Q: The target is a four-helix bundle protein from the TACK group: MSEDAFKRLSYSLNQLFNTISNLDERDQRSLMILRSQLIRTLYWADRCLTDLRLRGEGKRESGDQQKST

The starting design is an antibody Fv: VH: EVQLVQSGAEVKKPGESLKISCKGSGYSFTSHMIGWVRQMPGKGLEWMGIITPRNSVTRYSPSFQGQVTISADKSISTAYLQWSSLKASDTAMYYCARTDPTEGAFIFWGQGTLVTVSS VL: DIQMTQSPSSLSASVGDRVTITCRASQSVSGNLNWYQQKPGKAPKLLIYAADSLQSGVPSRFSGSGSGTDFTLTISSLQPEDFATYYCQQNLFGVYTFGQGTKVEVK

Here is the predicted structure of the unmutated complex.
């Protein structure tokens, strides 16, 4: 599983926590930041789910490499 | 220009109360959290706690929970750090700092308030 | 609680030296690690946030690296104004913890 995707999800969750802790639901700027953070968090959650699905299919060949670039 | 201006130095005796202030300007005060940091003479930085001025929700470091009160008055863009009964061990420099609301780093700092507690 | 340990506690260096300071967290903080500089009688100044992002106005000779538990602040070529004390700070999920500091002194 890609450690990078999980690391990025964990980082995005912390940013979301900070944003929620200071949320002003009546302020357009606060809501735009929240929306952006939610989109970023969803993106990385989807990447983690994709990585888990590919691993669950168990079809990585011995010696096979993923695109390294 | 973002500024955090703290109240002046204090000389106190053990057992006295004290409330020091941190006034924010140059930004929307309720858009950012304010943290308090202690620095004892010759020692490092210690995070004491943080407040969200819009709703007065506070979070304390375990070492300071119950030892101080953090509050804010958003109508005058001011955060406070308060002791009900000072001890000699409270002698320190106290800083307020504004966090970045997404990254959490302390970007802007007040100039510090020196509190001296001696008999 | 997450504990932050800096190494070394102090060091002596000359202008032009490459200076490296390390910070170790007792458990993973992912990339939620900041670096501050403090000179005597002054408030701390943010240098690096998010482990490796340079704060606006900070000279490019400062750089941060690391993720998880092990982090490094590097000054590529020490300048006279860089003699100061440096602190790391983790800021995971509403908790803020400073390291004990590293004093950089003139040799």
């Amino acid at each position: 599983m890609s450690e990078d995707a999980f690391k990025r999800l964990s980082y995005s969750l912390n940013q979301l926590f900070n944003t929620i802790s200071n949320l002003d639901e009546r302020d357009q700027r606060s809501l735009m930041i929240l929306r952006s953070q939610l989109i970023r968090t969803l993106y990385w959650a989807d990447r983690c789910l994709t990585d888990l699905r590919l691993r669950g299919e168990g079809k990585r060949e011995s010696g096979d490499q993923q695109k390294s670039t | 220009e973002v500024q955090l201006v703290q109240s002046g130095a204090e000389v106190k005796k053990p057992g006295e109360s004290l409330k020091i202030s941190c006034k924010g300007s140059g930004y929307s005060f309720t858009s950012h959290m304010i943290g308090w940091v202690r620095q004892m003479p010759g020692k490092g930085l210690e995070w004491m706690g943080i407040i969200t001025p819009r709703n007065s929700v506070t979070r304390y470091s375990p070492s300071f929970q119950g030892q101080v009160t953090i509050s804010a008055d958003k109508s005058i863009s001011t955060a406070y750090l308060q002791w009900s009964s000072l001890k000699a061990s409270d002698t320190a420099m106290y800083y307020c700092a504004r966090t970045d609301p997404t990254e959490g780093a302390f970007i802007f700092w007040g100039q510090g308030t020196l509190v001296t507690v001696s008999s | 609680d997450i504990q932050m340990t800096q190494s070394p506690s102090s060091l002596s260096a000359s202008v032009g030296d490459r200076v490296t300071i390390t910070c170790r967290a007792s458990q993973s903080v992912s990339g939620n690690l900041n670096w501050y500089q403090q000179k005597p009688g002054k408030a701390p100044k943010l240098l690096i946030y998010a482990a490796d992002s340079l704060q606006s106005g900070v000279p490019s000779r400062f750089s941060g690296s690391g993720s998880g538990t092990d982090f490094t602040l590097t000054i590529s070529s020490l300048q006279p104004e860089d003699f100061a004390t440096y602190y790391c700070q983790q800021n995971l999920f509403g908790v803020y913890t400073f390291g004990q500091g590293t004093k950089v002194e003139v040799k």

How does it sit?

A: Every structure and outcome here is computed, with nothing measured at the bench. Numbering is sequential along each chain; H: and L: mark the heavy and light chains, and unprefixed residues are the target's.

The Fv lies along a target helix. L:A50 rests on Y11, L:N32 and L:N91 to L:F93 gather around N14, and CDR-H3 hydrogen-bonds to Y11, Q15 and N18. CDR-H1 and CDR-H2 meet the helix's end at S21 and N22, and the loop residue D24. Each variant is compared with the baseline, the best design so far.

Q: What does H:S31A + H:G104S do?

A: H:S31 bonds to N22 through its backbone, while H:G104 grazes N18. Computed binding goes down, and no reliable pose emerges. Alanine could keep a backbone bond, so the old contacts offer no clear explanation.

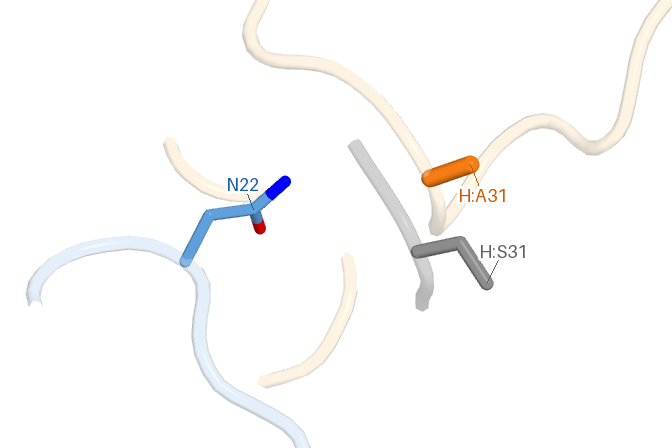
H:S31A beside N22, with the old side chain gray, the new one orange and target residues blue. Each close-up shows one of several predicted models, with close polar atoms joined by dashes; the text counts only contacts that most of the models share.

Q: And H:R59F + L:F93T?

A: H:R59 brushes F17 and S21; L:F93 packs against L13, N14 and F17. The pair is predicted to be strongly deleterious, leaving the pose uncertain. Threonine may be too small for that largely hydrophobic patch, though either mutation could be responsible.

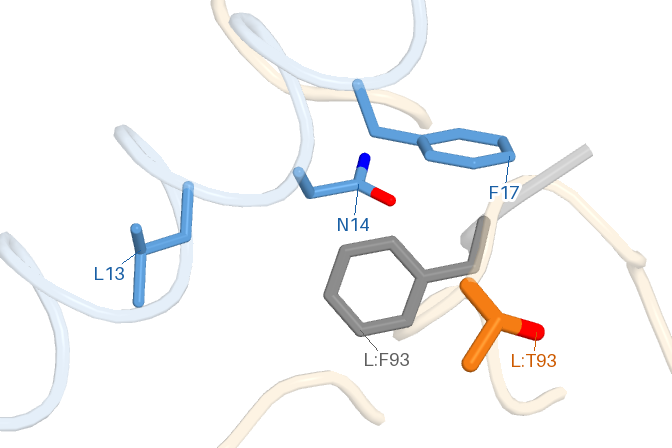
L:F93T with L13, N14 and F17.

Q: How about H:R54E + L:S30D?

A: H:R54 bonds to the N22 backbone and lies against D24, and L:S30 skims S10. This variant is predicted to bind far more weakly, with no dependable placement. A glutamate near the acidic D24 plausibly brings repulsion.

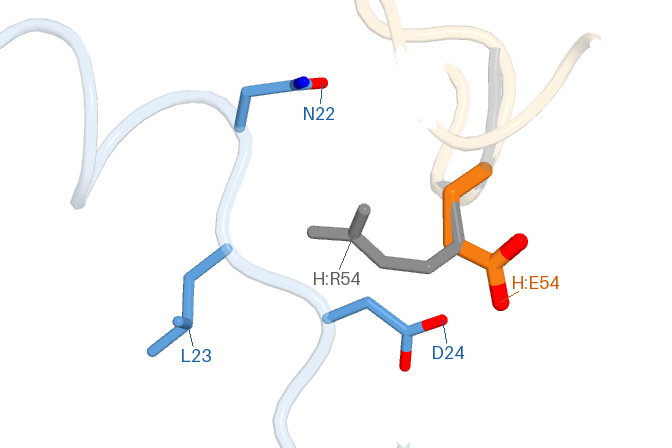
H:R54E overlaid on the earlier design's pose, with N22, L23 and D24.

Q: What of H:R59K + L:L92R?

A: H:R59 has only glancing contact with F17 and S21, whereas L:L92 packs on N14. The modelled interface deteriorates and its geometry becomes unclear. A long, charged side chain may fit poorly in the cluster around N14.

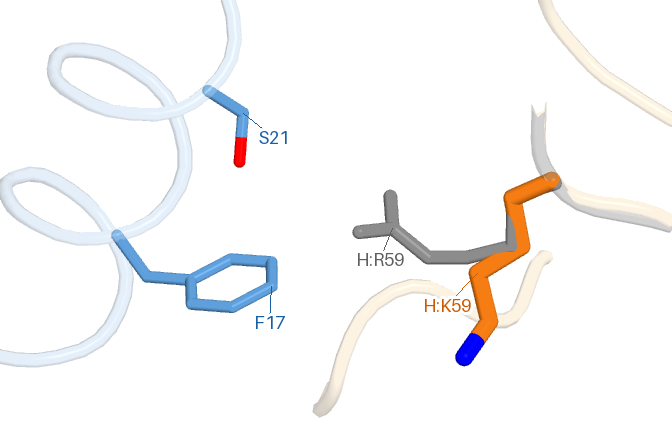
H:R59K overlaid on the earlier design's pose, with F17 and S21.

Q: How does H:M33N + H:R54F fare?

A: Both original residues engage N22, H:M33 by packing and H:R54 by a hydrogen bond. The change is predicted to be damaging, and the pose is unresolved. Asparagine offers less packing surface and phenylalanine no side-chain donor, so either could loosen the hold on N22.

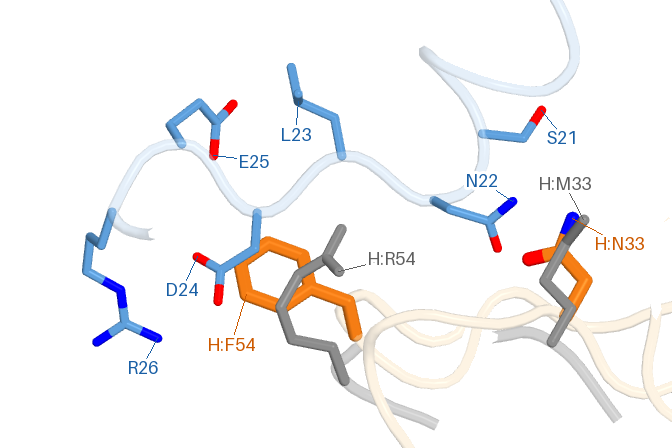
H:M33N + H:R54F beside the target stretch from S21 to R26.

Q: What happens with L:G31Y?

A: L:G31, in CDR-L1, makes only faint contact with Y11. Computed binding goes up sharply, and this becomes the baseline. The tyrosine packs against K7, R8 and Y11 and hydrogen-bonds to D4. L:S30 and the framework's L:S67 also engage K7, and H:T102 meets Q15, although H:S31 loses its N22 bond. The ring probably covers helix surface that glycine leaves bare.

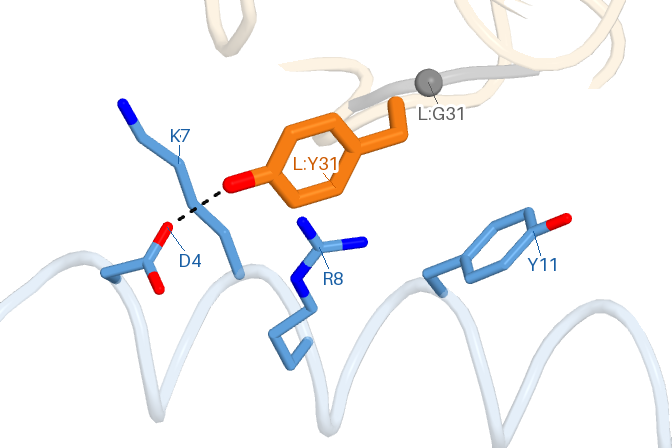
L:G31Y with D4, K7, R8 and Y11.

Q: And L:F93R + L:Y96H?

A: L:F93 covers L13, N14 and F17, while L:Y96 just reaches N18. The variant is predicted to bind more weakly. Arginine keeps the backbone bond to N14 but none of the packing, and histidine finds no stable contact. Heavy-chain contacts with N22 increase, apparently too little to replace the aromatic ring.

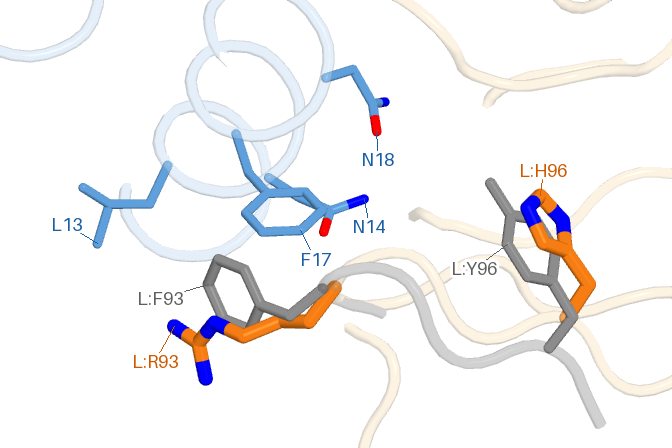
L:F93R + L:Y96H with L13, N14, F17 and N18.

Q: What about H:T102D + H:G104M, in CDR-H3?

A: H:T102 packs on Q15 and bonds to N18 through its backbone; H:G104 is at the fringe of N18. The pair is predicted to be deleterious. Aspartate gains bonds to Y11, Q15 and Q37 and a salt bridge with R40, and methionine packs from Y11 to N18. However, H:E103 loses its bonds to Y11 and Q15, and L:L92 leaves N14. The new contacts seem to displace more valuable ones.

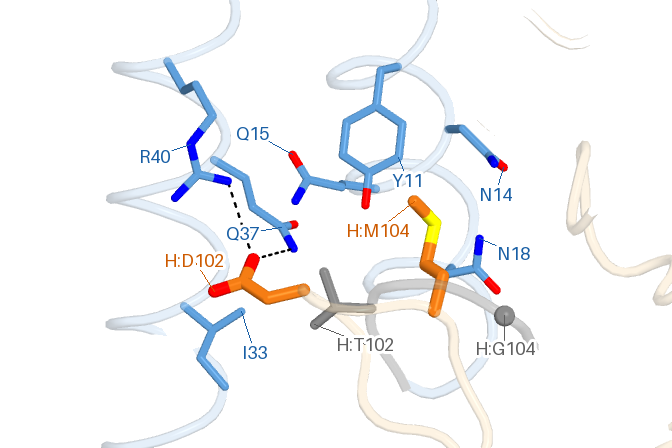
H:T102D + H:G104M with Y11, N14, Q15, N18, I33, Q37 and R40.

Q: How does H:P101S + L:Y31W compare?

A: H:P101 lightly touches N18, T19 and N22, and L:Y31 spans D4 to Y11. The change is predicted to be neutral, so the baseline stays. Serine remains peripheral, and tryptophan packs on K7, R8 and Y11 without the D4 bond. This suggests that aromatic coverage matters more than the hydroxyl.

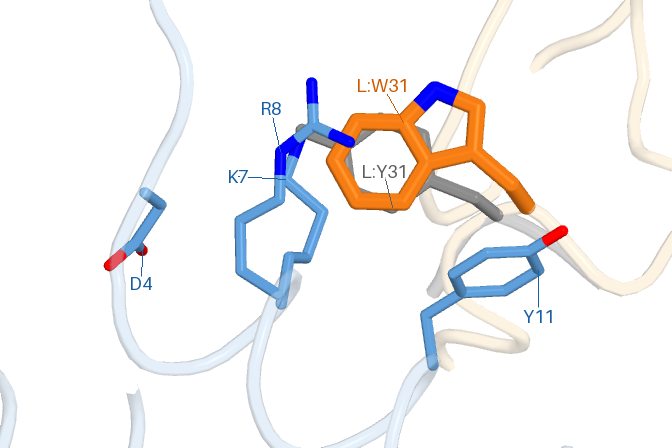
L:Y31W with D4, K7, R8 and Y11.

Q: And H:T52S + H:N55R, in CDR-H2?

A: In this baseline H:T52 only grazes S21, and H:N55 has no lasting contact. The modelled interface improves, and both mutations carry forward. Serine bonds to N22 and the S21 backbone. Arginine bonds to the I20 and L23 backbones and forms a salt bridge with E25, while CDR-H1 gains contacts with N22. Donors likely suit the free carbonyls at a helix's end, though the pairing hides each mutation's share.

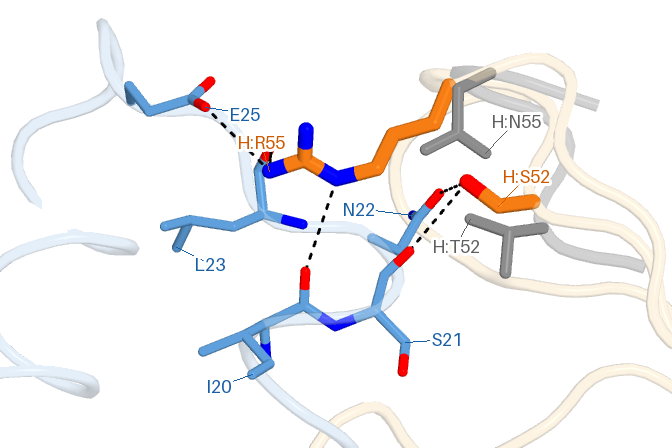
H:T52S + H:N55R with I20, S21, N22, L23 and E25.

Q: What does L:N32D + L:F93T give?

A: L:N32 packs on and bonds to N14, which L:F93 also covers along with L13 and F17. Computed binding goes down steeply, with no trustworthy pose. Aspartate lacks asparagine's amide donor and threonine lacks the ring, so N14 may lose support from both.

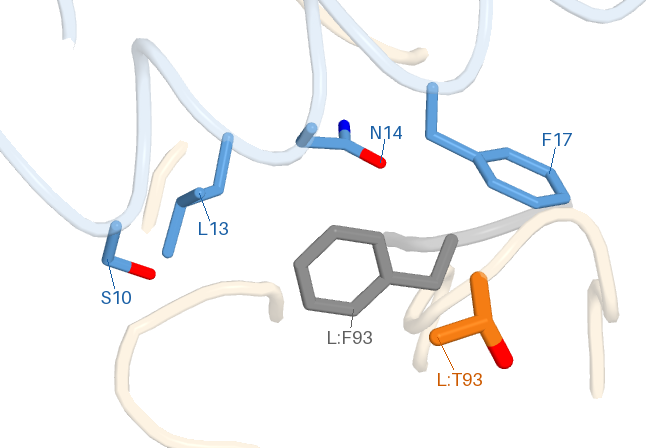
L:F93T with S10, L13, N14 and F17.

Q: How about H:P53A + L:S30T?

A: H:P53 skims N22, and L:S30 rests on K7. The variant is predicted to bind more weakly. Alanine makes no persistent contact, and threonine sits on S10 instead. CDR-H2 loses its bonds to I20 and S21 and its salt bridge with D24, perhaps because proline shapes that loop.

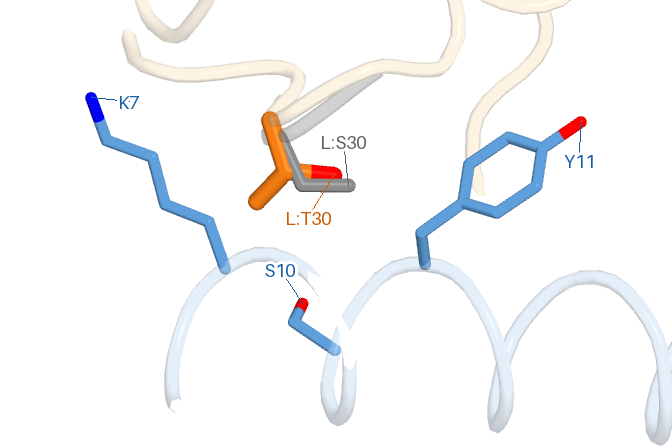
L:S30T with K7, S10 and Y11.

Q: And L:S30E + L:N91D?

A: L:S30 lies against K7, and the L:N91 backbone bonds to N14. This is predicted to be severely damaging. Glutamate packs on S10 rather than pairing with K7, aspartate keeps the backbone bond, and H:R55 lets go of I20. These modest shifts don't explain so large an effect.

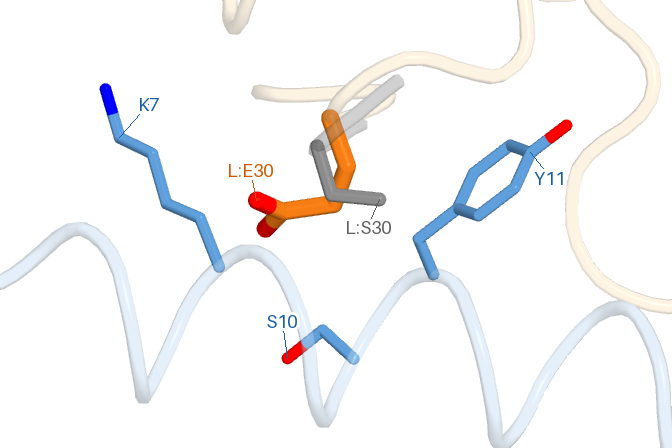
L:S30E with K7, S10 and Y11.

Q: What happens with H:R55S?

A: H:R55 engages I20, L23 and E25. The mutation is predicted to be tolerated, and the baseline is kept. Serine holds no regular contact, and the bonds from H:S52 to S21 and H:R54 to N22 also disappear. The arginine's network thus seems dispensable, hinting that H:T52S contributes to the earlier gain.

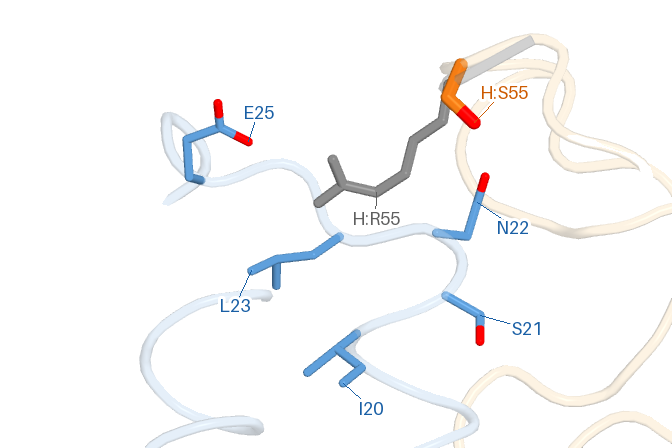
H:R55S with I20, S21, N22, L23 and E25.

Q: What of H:S31L + H:P53S?

A: H:S31 bonds to N22 through its backbone, and H:P53 brushes the same residue. The modelled interface deteriorates greatly. Leucine only skims the target, and serine stays clear of it. H:T30, H:M33 and H:R54 lose contacts with N22, the arginine turning to L23 and E25. Added bulk or the missing proline may unsettle the loops around N22.

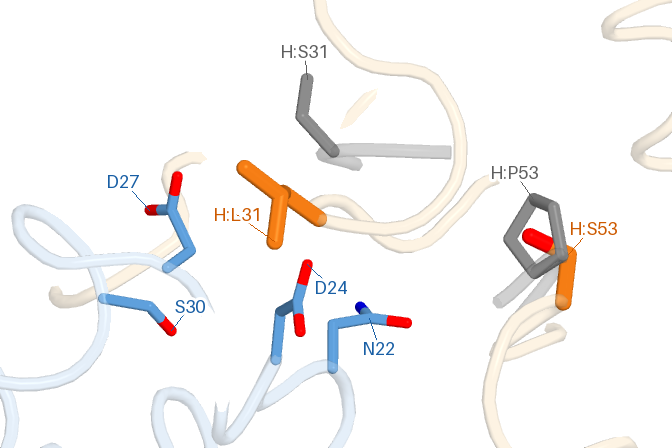
H:S31L + H:P53S with the target's N22, D24, D27 and S30.

Q: How does H:T102I + L:S53K fare?

A: H:T102 now offers just its backbone bond to N18, and L:S53 has no consistent contact. The pair is predicted to be beneficial and becomes the baseline. Isoleucine keeps that bond and packs on Q15 and I33, while lysine merely grazes Y11. Hydrophobic packing is the likelier cause, though neither mutation appears alone.

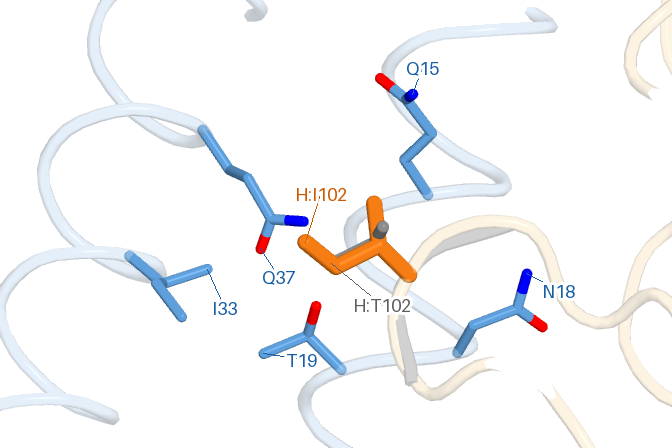
H:T102I with Q15, N18, T19, I33 and Q37.

Q: And H:R54D?

A: H:R54 packs on N22 and D24, bonding to the former's backbone and salt-bridging the latter. Computed binding goes down. Aspartate keeps none of these contacts, and H:T30, H:S31 and H:S52 each lose a bond. As the glutamate and phenylalanine variants also suggest, this site seems to favor a positively charged donor.

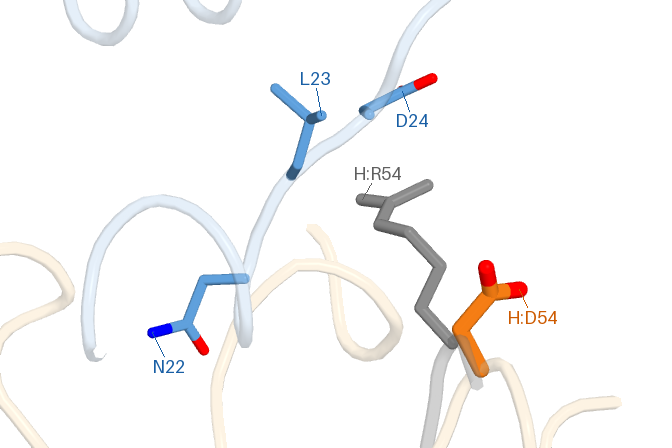
H:R54D with N22, L23 and D24.

Q: What about H:E103N + L:S30Q?

A: H:E103 hydrogen-bonds to Y11 and Q15, and L:S30 packs on K7. The variant is predicted to bind much more weakly. Asparagine only brushes Y11 and N18, while glutamine packs on K7 and S10. The shorter asparagine probably cannot reach to make glutamate's bonds, although glutamine may share the blame.

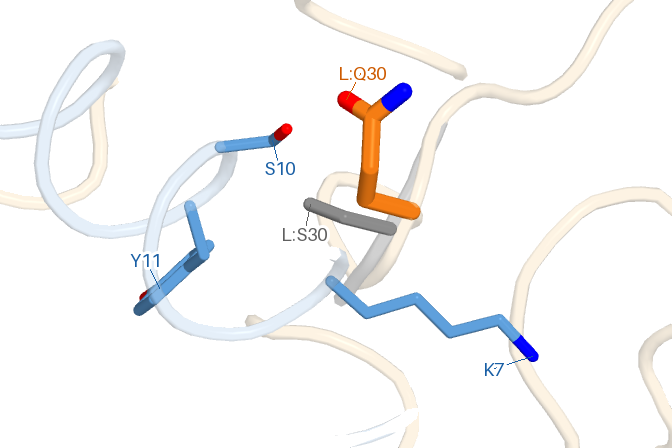
L:S30Q with K7, S10 and Y11.

Q: Which design comes out best?

A: The one carrying H:T52S + H:N55R + H:T102I + L:G31Y + L:S53K: VH: EVQLVQSGAEVKKPGESLKISCKGSGYSFTSHMIGWVRQMPGKGLEWMGIISPRRSVTRYSPSFQGQVTISADKSISTAYLQWSSLKASDTAMYYCARTDPIEGAFIFWGQGTLVTVSS VL: DIQMTQSPSSLSASVGDRVTITCRASQSVSYNLNWYQQKPGKAPKLLIYAADKLQSGVPSRFSGSGSGTDFTLTISSLQPEDFATYYCQQNLFGVYTFGQGTKVEVK

It is predicted to bind far more tightly than the start, with a confidently modelled interface.

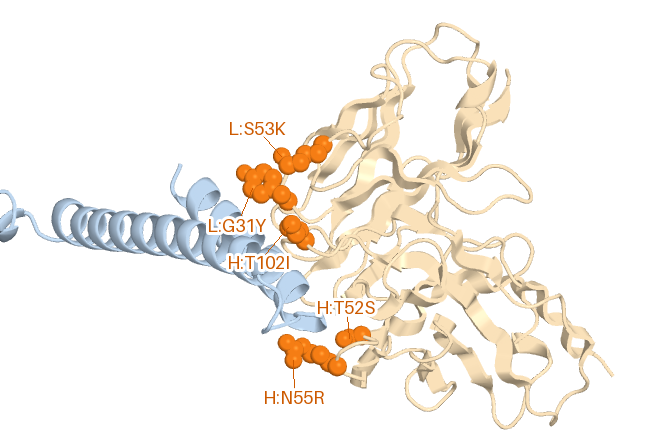
The final complex, with the target pale blue, the binder pale orange and the mutated side chains as orange spheres.

Q: What does this target want from a binder?

A: The predictions favor coverage along the whole helix. An aromatic at L:31, over K7, R8 and Y11, has the clearest support, along with arginine at H:54 beside N22 and D24.

Evidence from paired mutations is less certain. It favors phenylalanine at L:93 against L13 and F17, with L:N32, L:N91 and L:L92 kept around N14. It also supports glutamate at H:103 for Y11 and Q15, a hydrophobic residue at H:102 toward I33, and a small hydroxyl at H:52 beside S21 and N22. H:55 accepts arginine or serine.

The predictions argue against acids at H:54, new charges around N14, and added contacts that displace H:E103. They also favor keeping H:S31, H:P53 and L:S30, since every variant replacing one loses ground, albeit always with a second mutation present.